Student: What surface does this nanobody cover on its target, an HTH LuxR-type domain-containing protein from Raoultella planticola?

The target sequence: MLHVIAALFDRSLRKSFLPCDIHLTPQEIVCLNWTSRGKTMPEIAIILGNTRRTVEFHLTNARQKLGVSSLPQAVAEALRRGIIN

The starting nanobody: QVQLVESGGGLVQSGDSLRLSCTASGRISSFALMGWYRQAPGKRRELVADIIWNGKTYYADSVKGRFTISRDNTKDTVYLQMNSLKPEDTAVYYCNAYSRSRGEFYWGKGTQVTVSS

Backbone model:
């Protein structure tokens, strides 16, 4: 009983602390999609015809907008919200 | 219009090898990446291997050391050499390609690979 209540409460708290309306740019979404496919920042740069620094900029912004501390967390959060596929 | 056509699937025994081929029809001067996904019954489609236009390759951990991806840009073809096949490699294998100029993925219809014990 206590575990079920704690799980429901934890899920509600997560929703309360996250923005309802996250707006990632198309570039941020594209970079997250490639990250979810296992590509490194230099590889994403090669695929998109960008610099590694530009890819890093987009992924840093995406991570911050999603409110997480790592790229794996950013990918997981974006997948959970349906932002990437 | 771009179409991806897979070939080389079949029924083999554990320990055997197979070579899959995927040829893109039409003019494809801008595929930044070509690769292979697979989907086993009741499972999600998963990335197996891909190769970037500069030759850099990626392999899923489950196939590293057994599978080798290569591409022949003169034939618009990507290959997957699958050695030491296991029953868990049984799946439909899909060719996949990404066009940088179109910003789009293209998918083949798939080829069945079945590995019996």
């Amino acid at each position: 009983m206590l575990h079920v209540i704690a799980a429901l409460f934890d899920r509600s708290l997560r929703k309360s602390f996250l923005p309802c309306d996250i707006h990632l740019t198309p570039q941020e979404i594209v970079c997250l999609n490639w990250t979810s496919r296992g590509k490194t920042m230099p590889e994403i740069a090669i695929i998109l015809g960008n610099t590694r620094r530009t890819v890093e900029f987009h992924l840093t912004n995406a991570r911050q907008k999603l409110g997480v501390s790592s790229l794996p967390q950013a990918v997981a959060e974006a997948l959970r919200r349906g932002i990437i596929n | 219009q771009v179409q991806l056509v897979e070939s080389g699937g079949g029924l083999v025994q554990s320990g055997d090898s197979l070579r899959l081929s995927c040829t893109a029809s039409g003019r494809i001067s801008s595929f930044a990446l070509m690769g292979w996904y697979r989907q086993a019954p009741g499972k999600r489609r998963e990335l197996v291997a891909d190769i970037i236009w500069n030759g850099k390759t990626y392999y899923a951990d489950s196939v590293k050391g057994r599978f080798t991806i290569s591409r022949d840009n003169t034939k618009d073809t990507v290959y997957l050499q699958m050695n030491s096949l296991k029953p868990e490699d049984t799946a439909v294998y899909y060719c996949n390609a990404y066009s940088r100029s179109r910003g789009e993925f293209y998918w083949g219809k798939g080829t069945q690979v079945t590995v019996s014990s």

Tutor: It covers a mostly helical patch, where the target's hydrophobic Trp34, Ile46, Ile47 and Leu48 lie beside its charged Arg37, Lys39 and Glu43. Structures and outcomes here are all inferred from computer predictions, with nothing measured. Numbering runs sequentially along each chain, without an antibody scheme. Every mutation is in the nanobody and is judged against the reference, the best design so far.

Student: In CDR2, Ile52 rests on target Glu43 and Ile47, and Trp53 on target Ile46. Would the predictions make me regret ordering Ile52→Asp with Trp53→Ser?

Tutor: Probably; predicted binding gets much worse, with no reliable pose. Two hydrophobic side chains become polar, and the aspartate may be repelled by target Glu43, though their effects can't be separated.

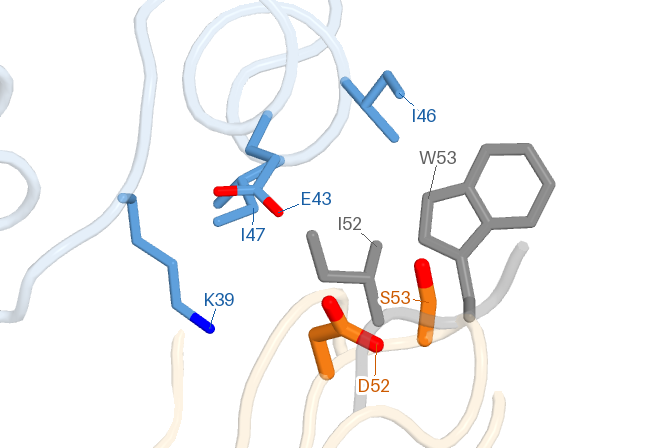
Ile52→Asp and Trp53→Ser near target Glu43, Ile46 and Ile47, with old side chains gray, new ones orange and target residues blue. Dashes in these pictures mark polar contacts in a single prediction; the discussion ignores those that don't recur across predictions.

Student: Ala32 in CDR1 touches target Ile47. Is the Ala32→Lys mutant predicted to bind tighter or looser?

Tutor: Looser, and its placement is uncertain. The long lysine may be hard to accommodate among its present neighbours, but no contacts are available to confirm that.

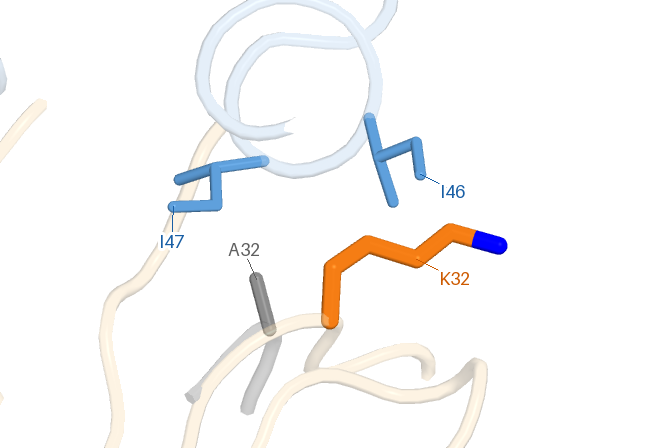
Ala32→Lys beside target Ile46 and Ile47.

Student: In CDR3, Arg100 hydrogen-bonds to the backbone of target Ile46 and lies against Leu48 and Gly49, while Phe105 meets target Trp34 and Arg37. Do Arg100→Lys and Phe105→Thr hurt predicted binding?

Tutor: Yes, badly, and no dependable pose emerges. Lysine keeps the charge but lacks arginine's broad hydrogen-bonding group, and threonine covers less than a ring. Either could matter.

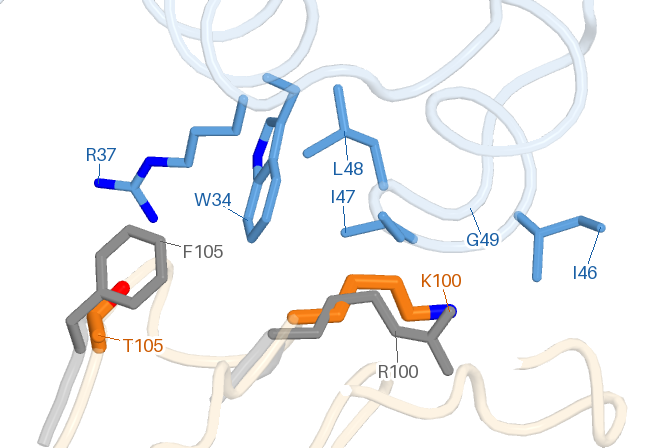
Arg100→Lys and Phe105→Thr with target Trp34, Arg37, Ile46 and Leu48.

Student: Asp50 and Lys56 form salt bridges with target Lys39 and Glu43, respectively. Do Asp50→Asn and Lys56→Arg, plus Ile52→Val and Arg100→Val at those packing positions, bring stronger predicted binding?

Tutor: No, it weakens sharply, and the pose is unresolved. Asparagine lacks the charge for a salt bridge, and both valines shorten the reach, so there are several plausible causes.

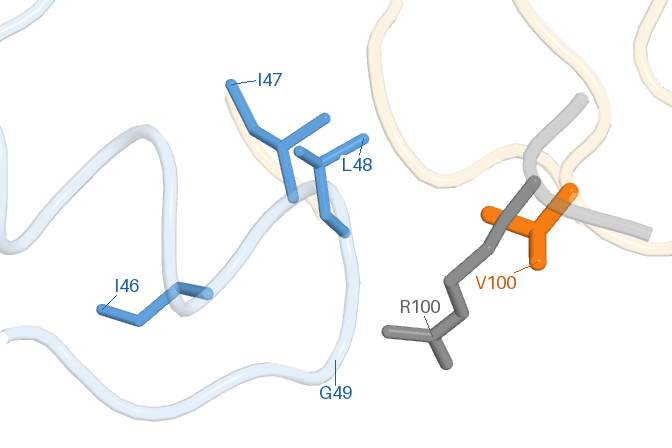
Arg100→Val overlaid on the reference pose, near target Ile46, Ile47, Leu48 and Gly49.

Student: Take the same two bridging residues, along with Ile52 on target Ile47 and Phe105 on target Trp34. Would I regret Asp50→Glu, Ile52→Leu, Lys56→Leu and Phe105→Leu?

Tutor: Probably; modelled binding gets worse, without a trustworthy pose. Leucine at 56 cannot pair with target Glu43, and glutamate at 50 moves the charge outward, but neither is tested alone.

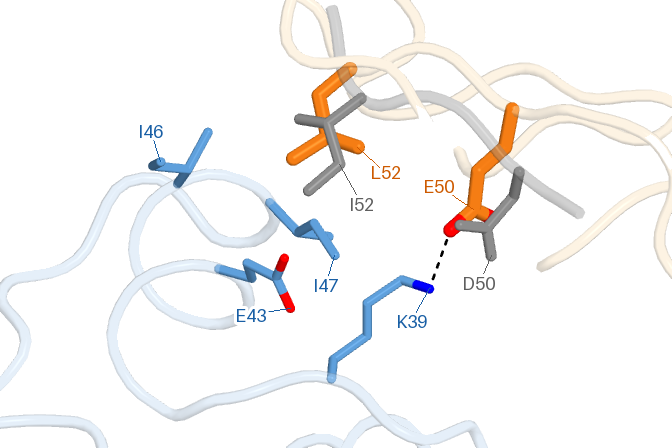
Ile52→Leu and Asp50→Glu near target Lys39, Glu43 and Ile47.

Student: Tyr98 in CDR3 lies against target Trp34 and Ile47, and Ala32 also meets that isoleucine. Is Ala32→Val with Tyr98→Val tighter or looser?

Tutor: Far looser by prediction, with no settled placement. Valine probably cannot span the two target residues as the tyrosine ring does, although the mutation at 32 may contribute.

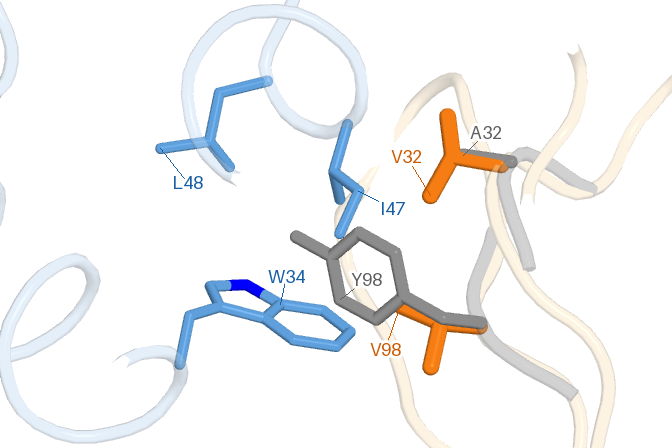
Tyr98→Val and Ala32→Val overlaid on the reference pose, with target Trp34, Ile47 and Leu48.

Student: Tyr58 only grazes target Lys39, while Ala32, Trp53 and Arg100 gather around target Ile46 and Ile47. Do Ala32→Trp, Trp53→Met, Tyr58→Thr and Arg100→Ile hurt?

Tutor: Yes, expected binding falls steeply, and the pose is unreliable. Tryptophan could crowd position 32, and isoleucine cannot make arginine's side-chain hydrogen bond, but four mutations leave the cause open.

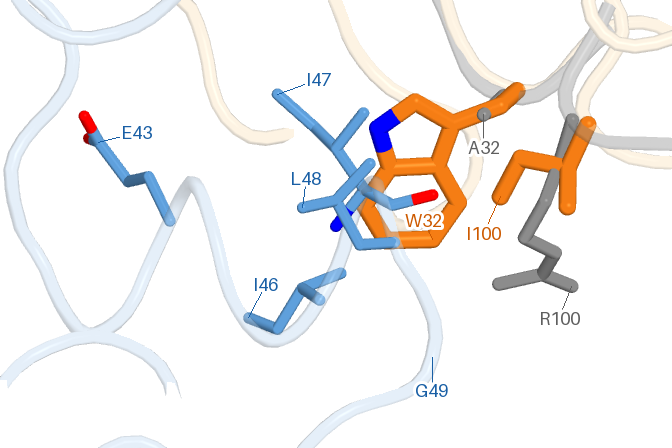
Arg100→Ile and Ala32→Trp overlaid on the reference pose, near target Ile46, Ile47 and Leu48.

Student: Leu33 in CDR1 touches target Trp34, as does Phe105, which also reaches target Arg37. Do Leu33→Ile and Phe105→Tyr give stronger binding?

Tutor: No; predicted binding about matches the reference, which stays. Ile33 keeps target Trp34 and adds Ile47, while Tyr105 keeps Trp34 but leaves Arg37. A gain and a loss may cancel.

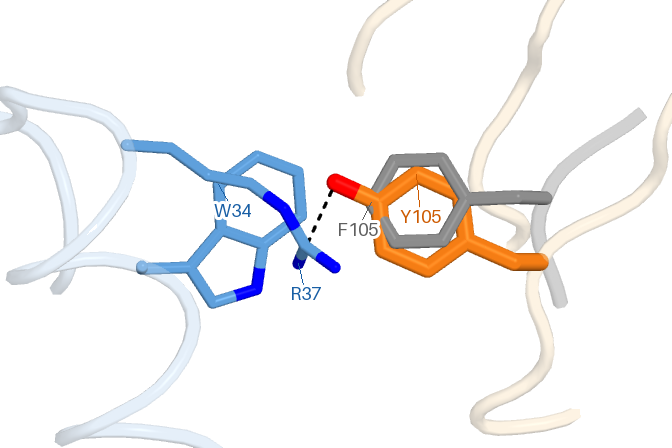
Phe105→Tyr beside target Trp34 and Arg37.

Student: Gly103 in CDR3 has no steady contact; Ala32 and Ile52 touch target Ile47, and Trp53 target Ile46. Would I regret Ala32→Lys, Ile52→Leu, Trp53→Ile and Gly103→Leu?

Tutor: No, predicted binding improves, and this becomes the reference. Leu103 reaches target Val30, Lys32 lies across target Ile46 and Ile47, Leu52 keeps its predecessor's partners, and Ile53 just brushes target Ile46. Leu33 and Arg100 gain target Ile47, although Arg100 loses its backbone hydrogen bond and Phe105 leaves target Arg37.

Wider hydrophobic coverage may explain the gain, with no single mutation credited. Lys32 alone is predicted to weaken binding, so its effect may depend on its neighbours.

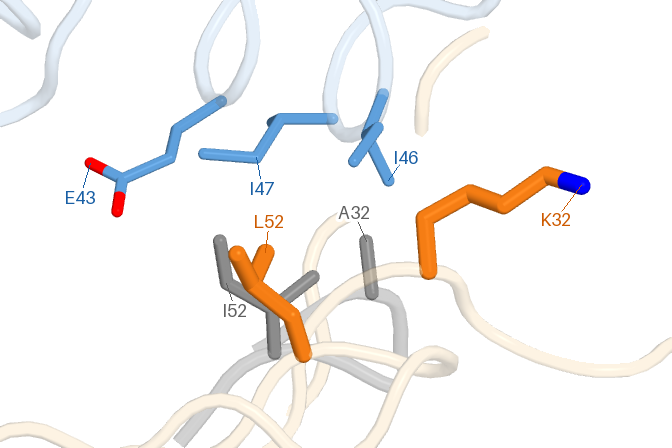
Ile52→Leu and Ala32→Lys with target Glu43, Ile46 and Ile47.

Student: Now Leu33 touches target Trp34 and Ile47, Arg100 target Ile47 and Leu48, Leu103 target Val30, and Phe105 target Trp34. Is a mutant with Leu33→Phe, Arg100→Asp, Leu103→Glu and Phe105→Asn tighter or looser?

Tutor: Much looser in the prediction, with no credible pose. Two acids now face hydrophobic surface, where shedding their water is probably costly. The other two mutations may add to that.

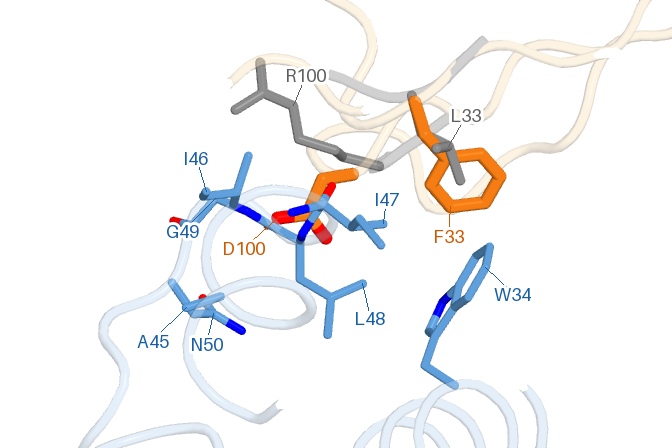
Leu33→Phe and Arg100→Asp overlaid on the reference pose, near target Trp34, Ile47 and Leu48.

Student: Lys32 covers target Ile46 and Ile47, and Leu52 target Glu43 and Ile47. Do Lys32→Ala and Leu52→Ala hurt?

Tutor: Yes, computed binding drops heavily, and the placement is unclear. The starting design docks with Ala32, so I suspect a hollow left at 52, though the pair doesn't isolate it.

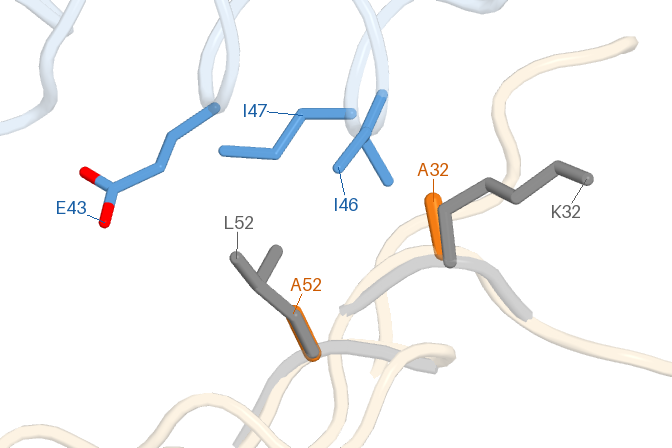
Leu52→Ala and Lys32→Ala overlaid on the reference pose, with target Glu43, Ile46 and Ile47.

Student: Tyr98 still spans target Trp34 and Ile47. Does Tyr98→Thr alone strengthen binding?

Tutor: No, predicted binding weakens greatly, and no firm pose remains. This time the loss belongs to one position. Threonine keeps a hydroxyl but lacks the ring, suggesting that the broad aromatic surface is what counts.

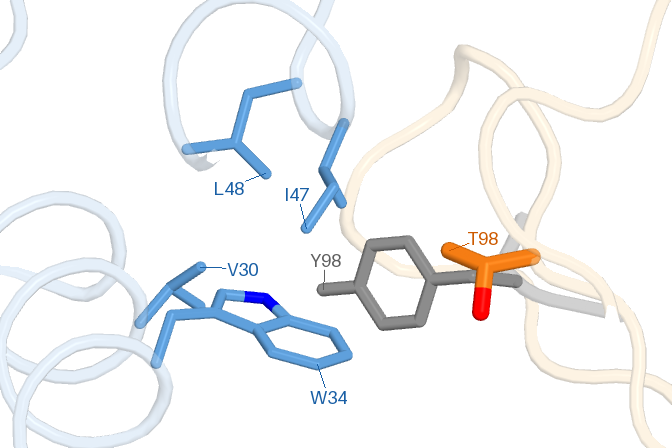
Tyr98→Thr overlaid on the reference pose, near target Val30, Trp34, Ile47 and Leu48.

Student: Leu33 shares those two target partners with Tyr98. Would I regret Leu33→Met with Tyr98→Val?

Tutor: Probably; expected binding is far worse, with no convincing pose. Valine is hydrophobic, yet it fares poorly in both mutants that carry it at 98. That points to size or shape, while methionine's own effect stays unknown.

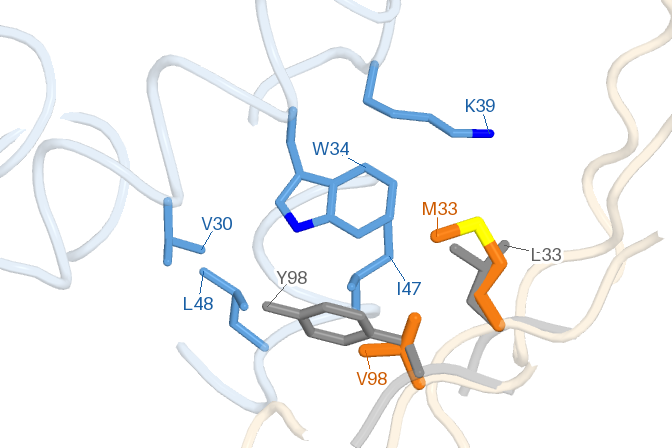
Leu33→Met and Tyr98→Val overlaid on the reference pose, with target Trp34 and Ile47.

Student: Lys32 and Leu52 both meet target Ile47, and Leu52 also adjoins target Glu43. Is Lys32→Leu with Leu52→Arg tighter or looser?

Tutor: Predicted to be far looser, with the pose in doubt. Arginine might seem a partner for that glutamate, but it would also bring bulk and charge against target Ile47. The leucine at 32 could share the blame.

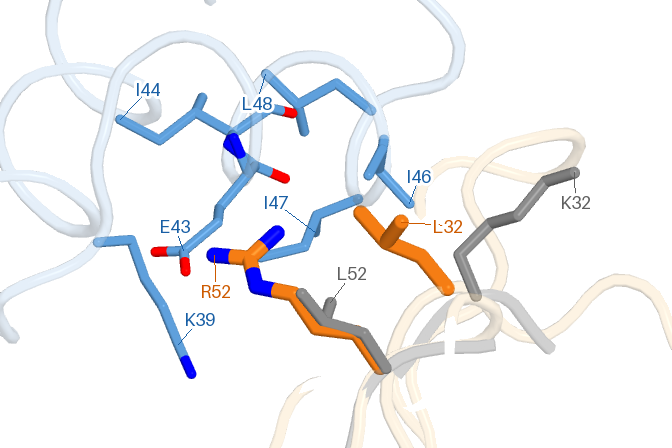
Leu52→Arg and Lys32→Leu overlaid on the reference pose, near target Glu43, Ile46 and Ile47.

Student: Ile53 skims target Ile46, and Lys56 pairs with target Glu43. Do Ile53→Lys and Lys56→His hurt?

Tutor: Yes, modelled binding suffers greatly, and there's no reliable placement. Histidine is shorter and mostly neutral, so the salt bridge probably goes. A new charge beside target Ile46 may also be unwelcome.

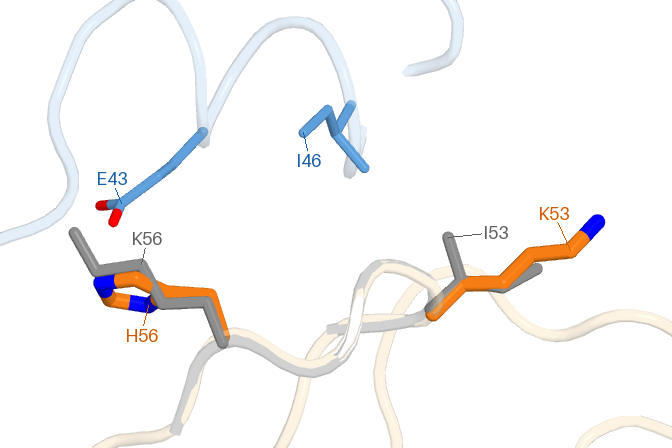
Lys56→His and Ile53→Lys overlaid on the reference pose, with target Glu43 and Ile46.

Student: Leu33 sits on target Trp34 and Ile47. Does Leu33→Ile by itself give stronger binding?

Tutor: Yes, stronger binding is predicted, and this is the new reference. Ile33 keeps both partners. Leu52 shifts off target Ile47 onto Lys39 and Ile46, and Phe105 regains target Arg37. The earlier branch in isoleucine may seat the loops differently. Its previous appearance, with Tyr105 in another background, brings no predicted gain, so context seems to matter.

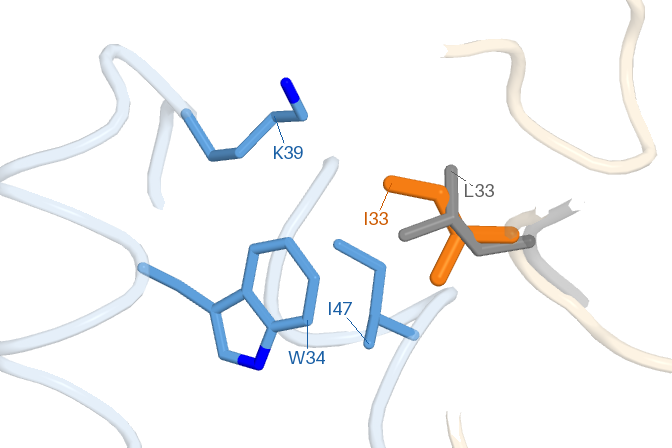
Leu33→Ile near target Trp34, Lys39 and Ile47.

Student: Ile53 still has only glancing contact with target Ile46. Would I regret Ile53→Val?

Tutor: Not really; predicted binding is about unchanged, and Ile53 stays. Valine touches just as lightly, while Leu52 loses target Lys39. One carbon fewer probably matters little at this edge.

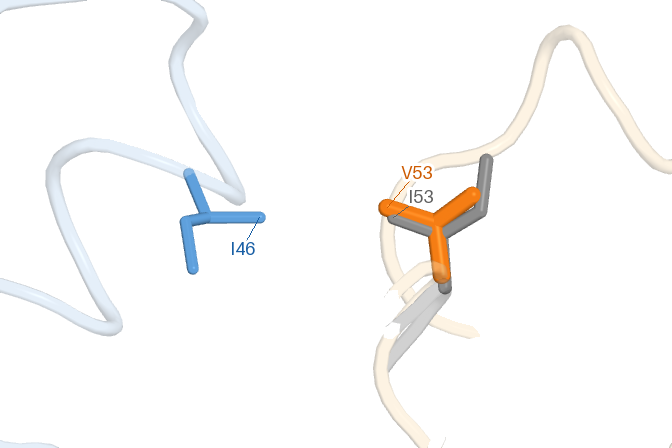
Ile53→Val beside target Ile46.

Student: Tyr58 brushes target Arg37 and Lys39, and Phe105 lies on target Trp34 and Arg37. Is Tyr58→Asn with Phe105→Asp tighter or looser?

Tutor: Tighter, as predicted, so both mutations enter the reference. Asp105 gives up the ring's packing and forms a salt bridge with target Arg37. Asn58 only grazes target Lys39, and Leu52 returns to target Ile47, leaving Lys39 and Ile46. The new charge pair is the likeliest reason, although Asn58 arrives with it.

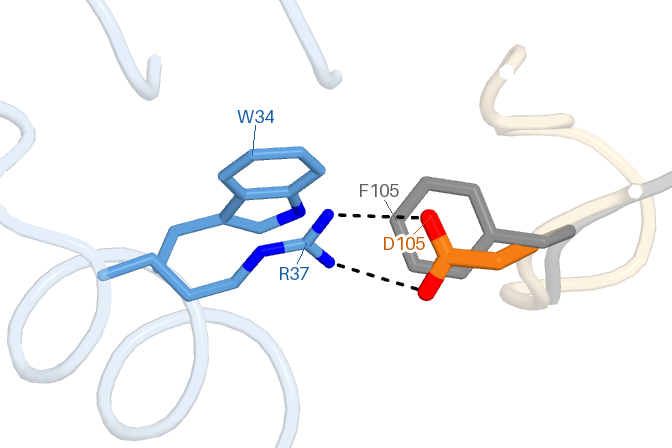
Phe105→Asp with target Trp34 and Arg37.

Student: Leu52 rests on target Glu43 and Ile47, and Asn58 is just within reach of target Lys39. Do Leu52→Ile and Asn58→Asp hurt?

Tutor: No, predicted binding is essentially unchanged, and the reference stands. Asp58 forms a salt bridge with target Lys39, Ile52 adds target Ile46, and the nanobody's Asn54 touches Ile46 too. The extra contacts don't explain the tie; perhaps that lysine, already paired with Asp50 in the reference, gains little from another acid.

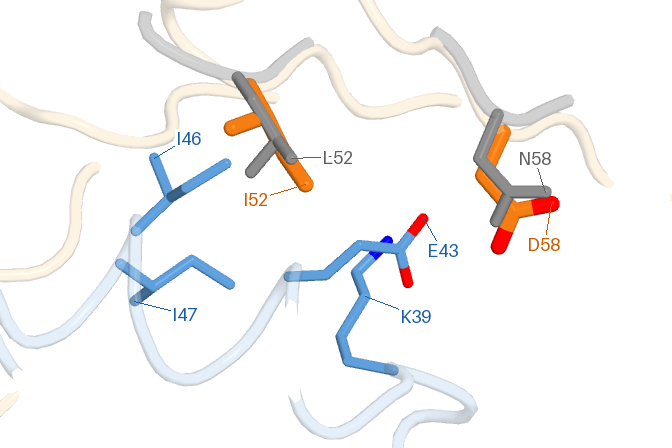
Leu52→Ile and Asn58→Asp near target Lys39, Glu43, Ile46 and Ile47.

Student: Which design comes out best overall?

Tutor: The one carrying Ala32→Lys, Leu33→Ile, Ile52→Leu, Trp53→Ile, Tyr58→Asn, Gly103→Leu and Phe105→Asp. It is predicted to bind far better than the start, with a confidently modelled interface.

Its sequence: QVQLVESGGGLVQSGDSLRLSCTASGRISSFKIMGWYRQAPGKRRELVADILINGKTNYADSVKGRFTISRDNTKDTVYLQMNSLKPEDTAVYYCNAYSRSRLEDYWGKGTQVTVSS

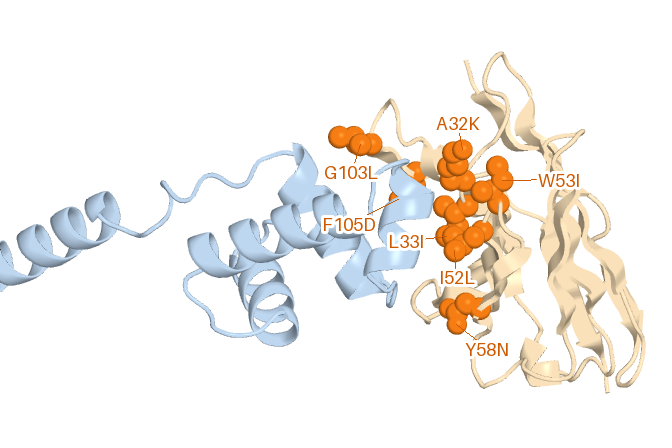
The whole final complex, with the target pale blue, the nanobody pale orange and side chains that differ from the start as orange spheres.

Student: So what does this target want from a binder?

Tutor: The predictions favor a hydrophobic centre over target Trp34 and Ile47, covered by the ring of Tyr98, by Ile33, and by leucine or isoleucine at 52. Around it, Lys32 lies on target Ile46 and Ile47, Arg100 on target Leu48, and Leu103 on target Val30, though these are favored only as part of a combination.

At the rim they favor complementary charges: Asp50 for target Lys39, Lys56 for target Glu43, and Asp105 for target Arg37, which also hydrogen-bonds with the nanobody's framework Tyr37. There is some latitude at 53 and 58.

They most clearly disfavor a small residue at 98. From mutants with several changes, they also argue against tiny or charged residues at 52, acids facing the hydrophobic patch, replacing Arg100, and disturbing the salt bridges of Asp50 and Lys56.